# A nanobody against an eRF1 domain-containing protein

The target is an eRF1 domain-containing protein from the TACK group.

Target sequence: MGAVKKLVLADTMLRETSDEKRLQIEALMKEVERKGGRIIVVSTGHEAGAKLLALGGVAALLRFAQR

Starting nanobody, numbered sequentially along the chain: QVQLVESGGGLVQAGGSLRLSCAVSGRTSNILGVGWFRQAPGKEREFVAGINWDSGSTYVADSAKGRFTISRDNAKNSVYLQMDSLKPEDTALYYCAAEDLNFLLETGPGGGYAYWGQGTQVTVSS

In silico complex, binder last:
């Protein structure tokens, strides 16, 4: 959890996900913020948000860059 | 816990069609989305299309827009990639992959997709 720099969510994600997943995602959001990460919400009215939603609606950006 | 198996690849002439299937089995309750990716020899793997597991919302990459359609059959837990108007540049090994909520923050540098299929070859002859 401390490795997460940003958690990116599509703005419609929580309405379109099952109740069980929604609660788990909400818990993840709280934990990311508690550990100093940021929550970024992307509008599905734009292409980037629509793509994010289609890929699952949530993505994590880590503090350690990847090669 | 989750297995992905691709099928439907093969040899087809330019202008033809193929339908790829991705059978998803195991504990699917935490799957967030399924995407199709492809990799041609000597090239980097690229995203082709994705579908949200719960909502059914889809996105198709620009290179395939208008030619490929992604869909899901809830009864069979299968995701399909309908490929029409195929071109020689569509020749690649096609993979399906799944994002899973339980592994979203546990993966190392590659993050995001926890489960990958073995791939199915698509070859488009001119």
């Amino acid at each position: 959890m401390g490795a997460v720099k940003k958690l990116v969510l599509a703005d419609t994600m929580l309405r379109e996900t099952s109740d069980e997943k929604r609660l788990q995602i909400e818990a993840l959001m709280k934990e990311v913020e508690r550990k100093g990460g940021r929550i970024i919400v992307v509008s599905t009215g734009h292409e980037a948000g629509a793509k994010l939603l289609a890929l699952g609606g949530v993505a994590a950006l880590l503090r350690f860059a990847q090669r | 816990q989750v297995q992905l198996v691709e099928s439907g690849g093969g040899l087809v002439q330019a202008g033809g069609s193929l339908r790829l299937s991705c059978a998803v089995s195991g504990r699917t309750s935490n799957i967030l989305g399924v995407g199709w990716f492809r990799q041609a020899p000597g090239k980097e793997r690229e995203f082709v299309a994705g579908i949200n597991w719960d909502s059914g919302s889809t996105y198709v990459a620009d290179s395939a827009k208008g030619r490929f359609t992604i869909s899901r059959d809830n009864a069979k837990n299968s995701v399909y990639l309908q490929m029409d108007s195929l071109k020689p540049e569509d020749t690649a090994l096609y993979y399906c992959a799944a994002e899973d909520l339980n592994f979203l923050l546990e993966t190392g540098p590659g993050g995001g997709y926890a489960y990958w299929g073995q791939g199915t070859q698509v070859t488009v002859s001119s």

All structures and outcomes here were computed, and none was measured in the laboratory.

## CDR2 and its neighbours

The first round put leucine in place of the nanobody's Ile51 in CDR2 and glycine in place of Glu99 in CDR3. Ile51 formed a backbone hydrogen bond with target Ala54, while Glu99 grazed target Leu55, Gly56, Val58 and Ala59. The variant ranked far worse, with no reliable pose to show why.

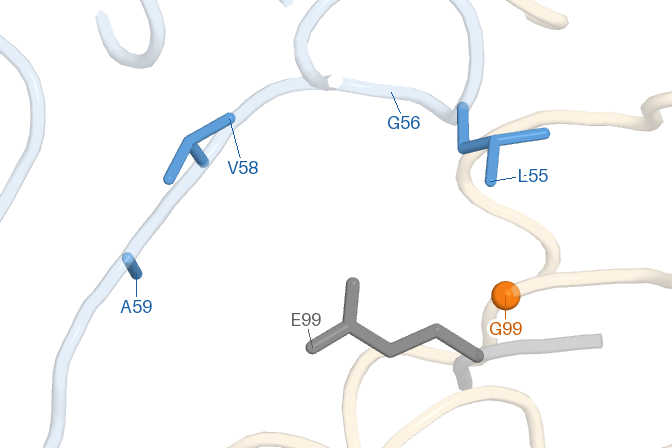
Glycine in place of Glu99 near target Leu55, Gly56, Val58 and Ala59, with the old side chain gray, the new residue orange and the target blue. Each close-up shows one of several predicted models, with close polar atoms joined by dashes; some don't hold up in repeat predictions, and the text doesn't count them.

Round two tried asparagine in place of Gly33 in CDR1 and glutamate in place of Asp54 in CDR2. Gly33 brushed target Leu55 and Gly56. Asp54 lay against target Thr17 and formed a salt bridge with Lys21. Predicted binding was greatly reduced, and the pose became uncertain. Keeping the negative charge was not enough in this pairing.

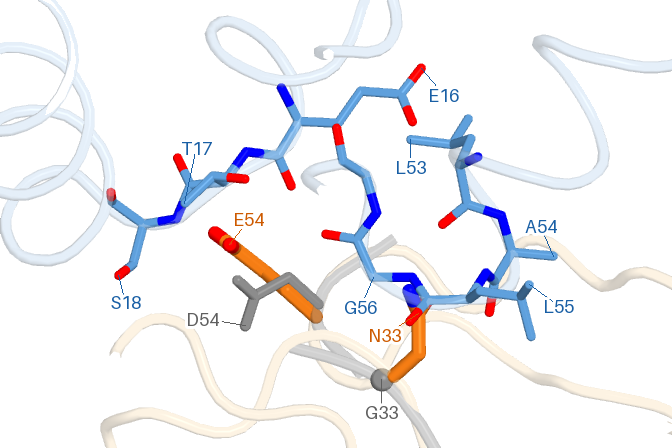
Glutamate in place of Asp54 and asparagine in place of Gly33, overlaid on the earlier pose near target Thr17 and Leu55.

Next came serine in place of Asp54, the partner of target Lys21, and valine in place of Thr58, which skimmed target Ala54. This also ranked far worse and gave no dependable pose. Serine cannot form a salt bridge, which may have contributed.

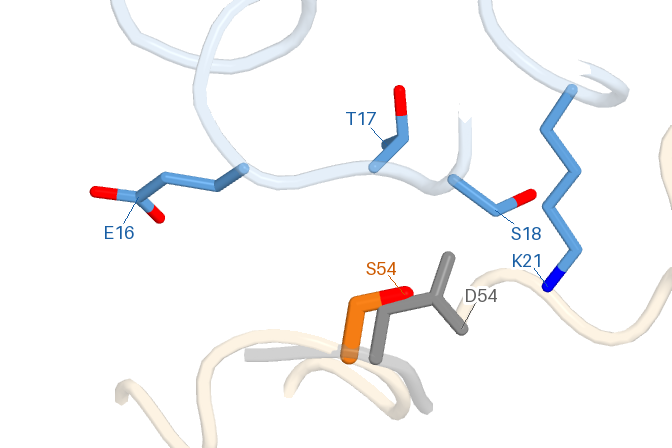
Serine in place of Asp54 near target Thr17 and Lys21.

Round four introduced tyrosine in place of Asn30, at the fringe of target Lys21 and Gln24, and methionine in place of Gly50, close to target Ala54 and Leu55. The pair was predicted to weaken binding. The pose was unresolved, though both mutations added bulk that may have been hard to accommodate.

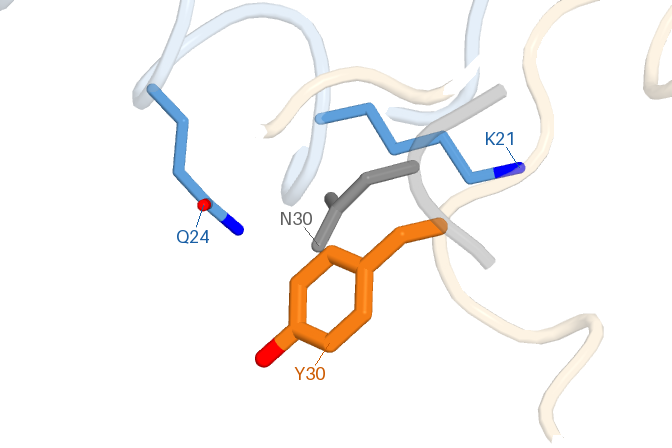
Tyrosine in place of Asn30 near target Lys21 and Gln24.

Round five combined glycine in place of Ser55, which hydrogen-bonded to target Glu16, with tryptophan in place of Thr58, beside target Ala54. It ranked worse, without a trustworthy pose. Either the missing side chain or the large new ring could have been responsible.

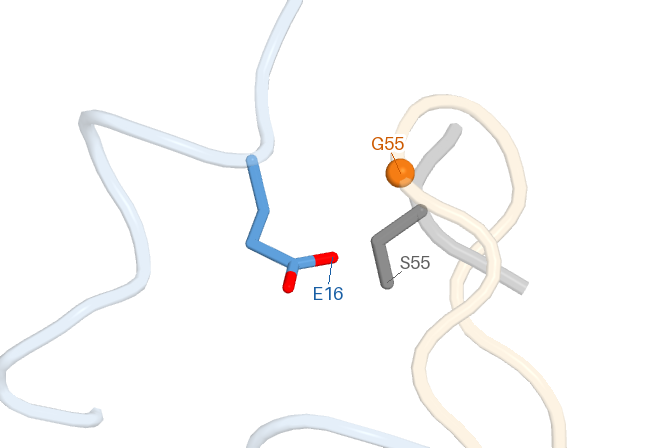
Glycine in place of Ser55 beside target Glu16.

Round six returned to asparagine in place of Gly33, near target Leu55 and Gly56, now with threonine in place of the salt-bridging Asp54. Predicted binding fell sharply, and no clear pose emerged. Because both positions had changed again, their effects remained entangled.

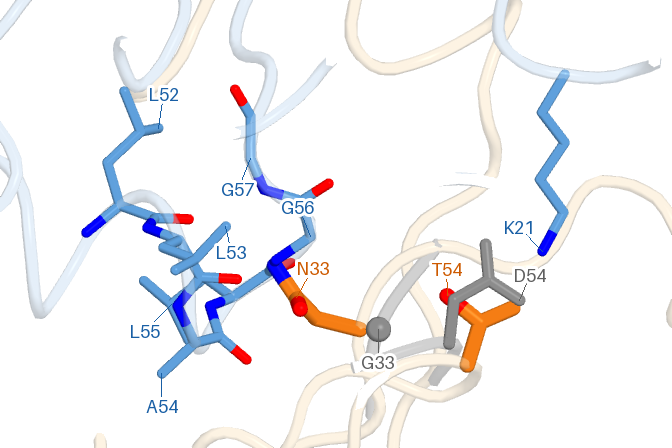
Threonine in place of Asp54 and asparagine in place of Gly33, overlaid on the earlier pose near target Lys21, Leu55 and Gly56.

Round seven put serine in place of Gly50, beside target Ala54 and Leu55, and valine in place of Ser55, the partner of target Glu16. The variant ranked far better and became the best design so far.

Ser50 hydrogen-bonded to the backbone of target Ala54 and rested on Leu55, while Val55 packed against target Thr12 and Leu53. In CDR1, Asn30 gained a hydrogen bond to target Gln24, and Leu32 reached target Val58. The nanobody's Ile51 and Asn52 lost their backbone bonds to target Ala54. A small hydroxyl probably suited the exposed backbone, and valine the nonpolar patch nearby, but their contributions could not be separated.

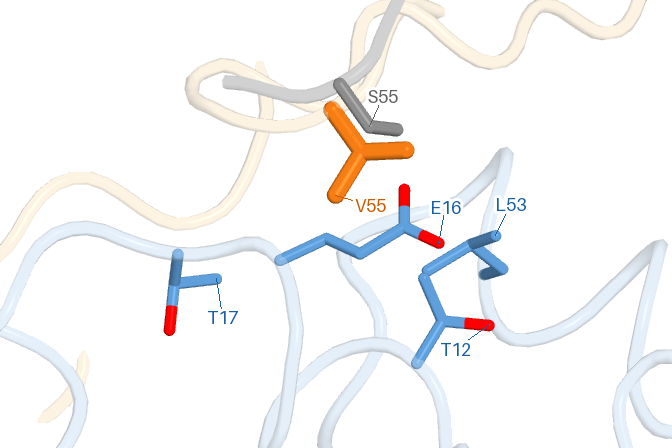
Valine in place of Ser55 among target Thr12, Glu16, Thr17 and Leu53.

## Around the target's Ala54 and Leu55

Round eight tested tryptophan in place of Ser50, which was bonded to target Ala54, and aspartate in place of Pro109, a CDR3 residue in light contact with target Leu62. Predicted binding was much reduced, and the pose was unreliable. A large ring plausibly could not fit where serine met the target's backbone.

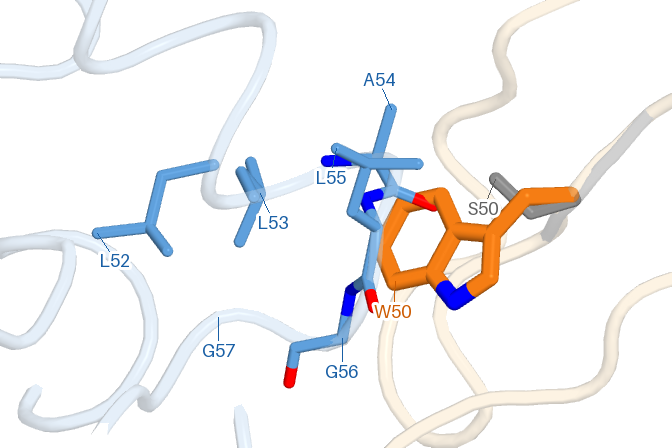
Tryptophan in place of Ser50, overlaid on the earlier pose near target Leu53, Ala54 and Leu55.

In round nine the mutations were alanine in place of Gly33, which grazed target Gly56, and glycine in place of Pro109, near target Leu62. Predicted binding improved, and both were carried forward. Ala33 only brushed target Ala54, Leu55 and Gly56, and Gly109 made no lasting contact. Some packing was even lost, including that of Ser50 on target Leu55. The contacts did not explain the gain, although altered loop flexibility might.

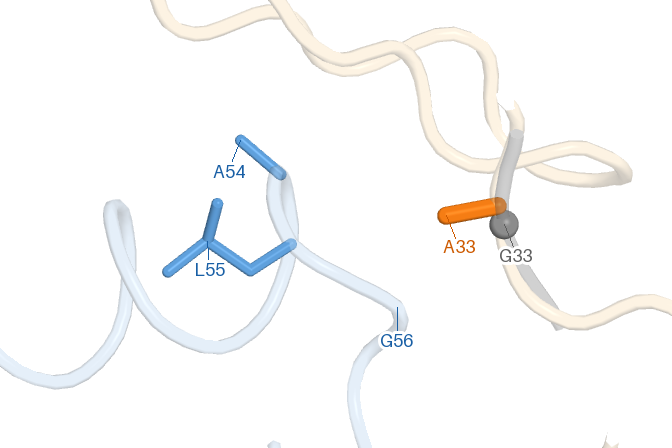
Alanine in place of Gly33 near target Ala54, Leu55 and Gly56.

Round ten placed leucine in place of Asp54, still paired with target Lys21, and tyrosine in place of Thr58, at the edge of target Ala54. It ranked far worse than the best design so far and had no well-defined pose. Leucine offered the lysine no countercharge, though the tyrosine may also have interfered.

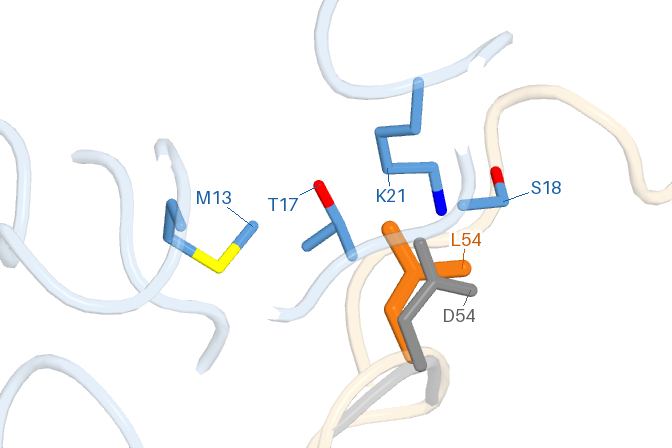
Leucine in place of Asp54, overlaid on the earlier pose near target Met13, Thr17 and Lys21.

Round eleven brought isoleucine in place of Tyr59, which lay on target Lys51, and lysine in place of Glu99, which skimmed target Leu55 and Gly56. These mutations were predicted to strengthen binding, and both were kept.

Ile59 packed on target Lys51, Ala54 and Leu55, and Lys99 hydrogen-bonded to the backbone of that leucine. The nanobody's Gly109 gained a backbone bond to target Ala60, and Ser29 took over from Ile31 in bonding to target Lys21. Isoleucine may have fitted the helix surface more closely, while lysine could donate a hydrogen bond to a backbone carbonyl, as a charged glutamate could not.

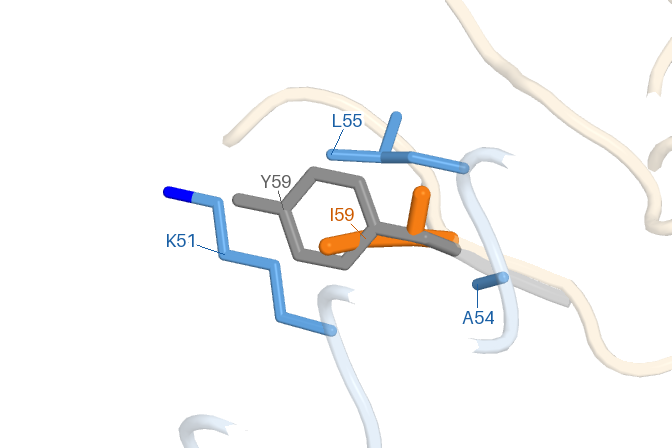
Isoleucine in place of Tyr59 beside target Lys51, Ala54 and Leu55.

## The target's Thr12 to Leu28 region and its Val58 strand

Round twelve tried tyrosine in place of Asn30, which hydrogen-bonded to target Gln24, and histidine in place of Val55, which touched target Thr12, Glu16 and Leu53. The result ranked worse. His55 kept those contacts and added a hydrogen bond to target Glu16, but Tyr30 merely leaned on target Gln24. Losing the asparagine's bond, or putting a polar ring on a partly nonpolar patch, may have outweighed the addition.

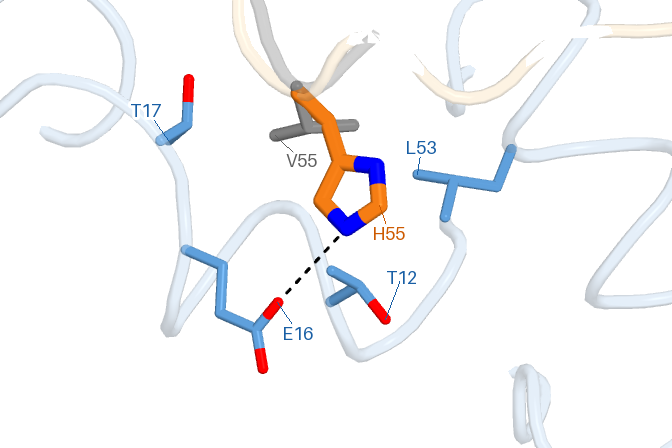
Histidine in place of Val55 among target Thr12, Glu16, Thr17 and Leu53.

Then came serine in place of Asn30, the partner of target Gln24, and asparagine in place of Leu101, which packed on target Gln24 and Leu28. Predicted binding dropped steeply, leaving no credible pose. Serine may have been too short to reach the glutamine, and asparagine too polar for the leucine.

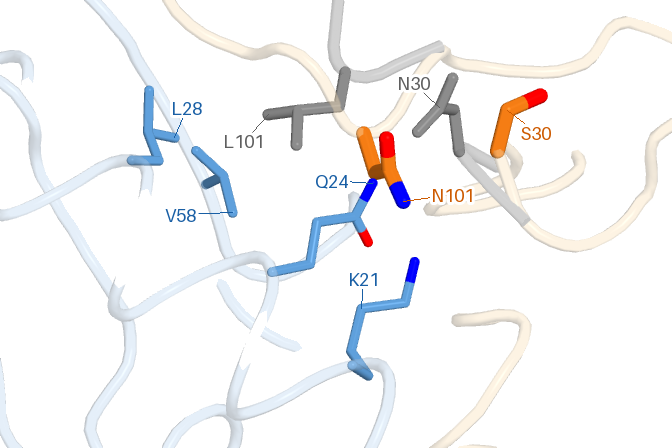
Asparagine in place of Leu101 and serine in place of Asn30, overlaid on the earlier pose near target Gln24 and Leu28.

Round fourteen used methionine in place of Leu104, which sat on target Val58, and serine in place of Glu106, which brushed target Leu62. Predicted binding was essentially unchanged, and neither was kept. Met104 spread across target Val58, Ala59 and Ala60, while Ser106 stayed peripheral. This strand seemed to tolerate another flexible hydrophobic residue without rewarding its longer reach.

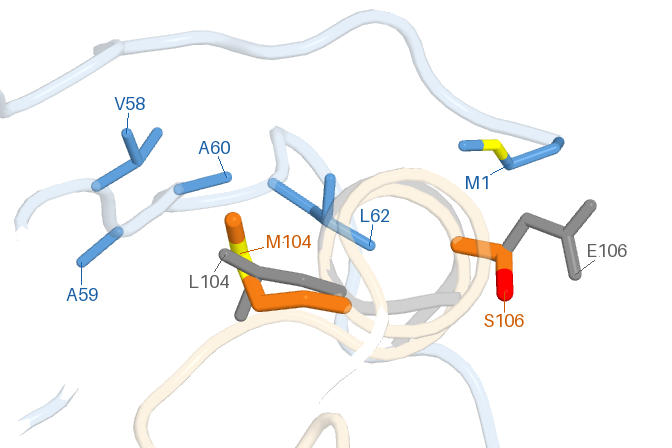
Methionine in place of Leu104 and serine in place of Glu106 near target Val58, Ala59, Ala60 and Leu62.

## CDR1 and CDR2 contacts

Round fifteen paired tyrosine in place of Ser50, bonded to target Ala54, with alanine in place of Asp54, salt-bridged to target Lys21. The variant ranked far worse, and its pose was indeterminate. Crowding at the first site and loss of charge at the second were both plausible causes.

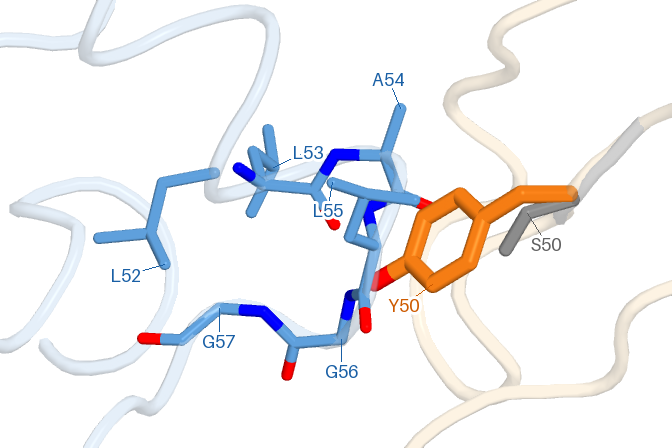
Tyrosine in place of Ser50, overlaid on the earlier pose near target Leu53, Ala54 and Leu55.

Round sixteen put phenylalanine in place of Leu32, which packed on target Gly56 and Val58, and asparagine in place of Ser57, which touched target Leu53 and Ala54. The pair was predicted to weaken binding greatly. Asn57 kept the serine's contacts, while Phe32 left target Gly56 and touched Met13, Lys21, Ile25 and Val58. The nanobody's Gly109 lost its bond to target Ala60, suggesting that the added bulk had shifted the fit.

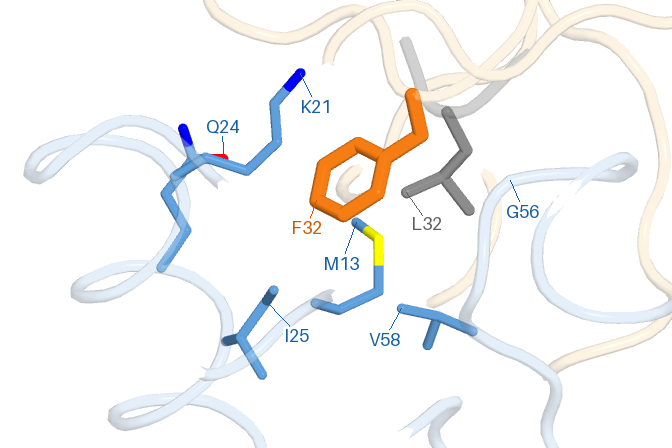
Phenylalanine in place of Leu32 among target Met13, Lys21, Ile25, Gly56 and Val58.

Round seventeen tested tyrosine in place of Val55, on target Thr12, Glu16 and Leu53, and valine in place of Ser57, on target Leu53 and Ala54. Predicted binding was reduced. Val57 preserved the serine's contacts, and Tyr55 hydrogen-bonded to the backbone of target Thr12, Glu16 and Thr17. However, the tyrosine no longer touched target Leu53, and the nanobody's Gly109 again lost its bond. The new polar contacts apparently did not compensate.

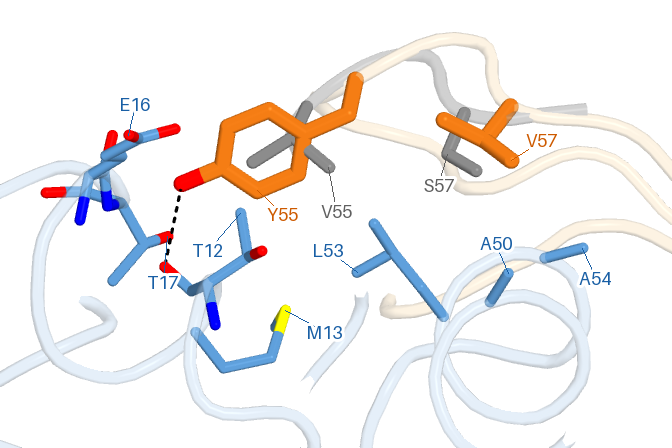
Tyrosine in place of Val55 and valine in place of Ser57 near target Thr12, Glu16, Thr17, Leu53 and Ala54.

Round eighteen introduced phenylalanine in place of Asn52, which hydrogen-bonded to the backbone of target Leu53, and isoleucine in place of Leu104, on target Val58. It ranked far worse, with no convincing pose. Phenylalanine's side chain could not supply that bond, and isoleucine's branching may also have mattered.

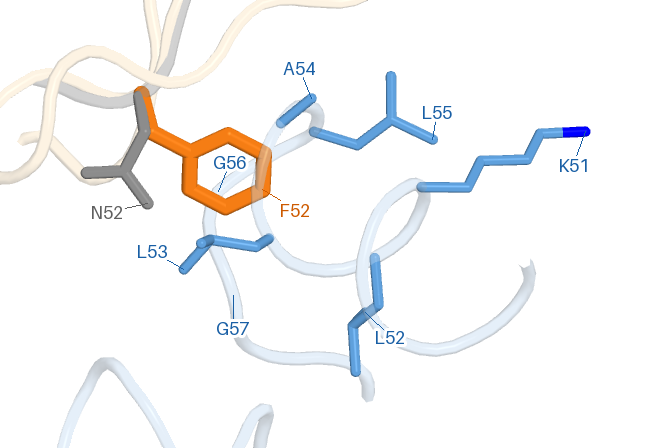
Phenylalanine in place of Asn52, overlaid on the earlier pose near target Leu53, Ala54 and Leu55.

## What this target wants from a binder

The best design overall came from round eleven. It carried Ala33, Ser50, Val55, Ile59, Lys99 and Gly109, and it ranked far better than the start, with a confidently modelled interface.

Final sequence: QVQLVESGGGLVQAGGSLRLSCAVSGRTSNILAVGWFRQAPGKEREFVASINWDVGSTIVADSAKGRFTISRDNAKNSVYLQMDSLKPEDTALYYCAAKDLNFLLETGGGGGYAYWGQGTQVTVSS

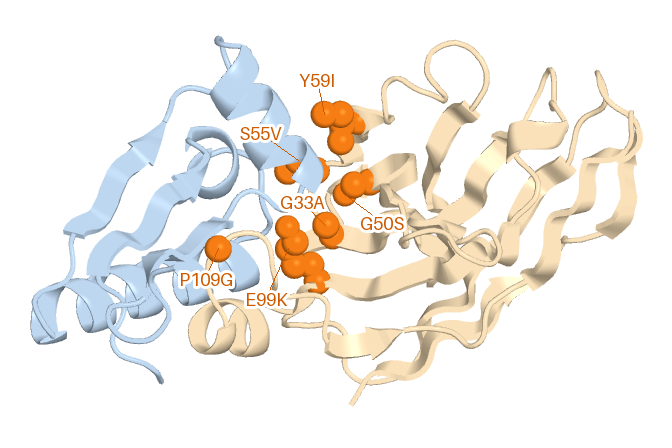
The final complex, with the target pale blue, the nanobody pale orange and side chains that differ from the start as orange spheres.

Because mutations came in pairs, preferences at single positions remained inferences. The predictions favored hydrogen-bond donors facing the backbone of target Leu53, Ala54 and Leu55, supplied by the nanobody's Asn52, Ser50 and Lys99. They also favored keeping Asp54 opposite target Lys21, Asn30 opposite target Gln24, and the backbone of Gly109 against target Ala60.

Around these polar contacts, the predictions favored aliphatic side chains: Val55 on target Thr12 and Leu53, Ile59 on target Lys51 to Leu55, Leu32 and Leu104 on target Val58, and Leu101 and Leu105 on target Leu28.

They argued against replacing Asp54, against asparagine at nanobody positions 33 and 101, against bulk at 50, and against aromatic rings at 30, 32, 52, 55 and 58. Compact residues that preserved the overall fit generally ranked better than larger ones that touched more of the target.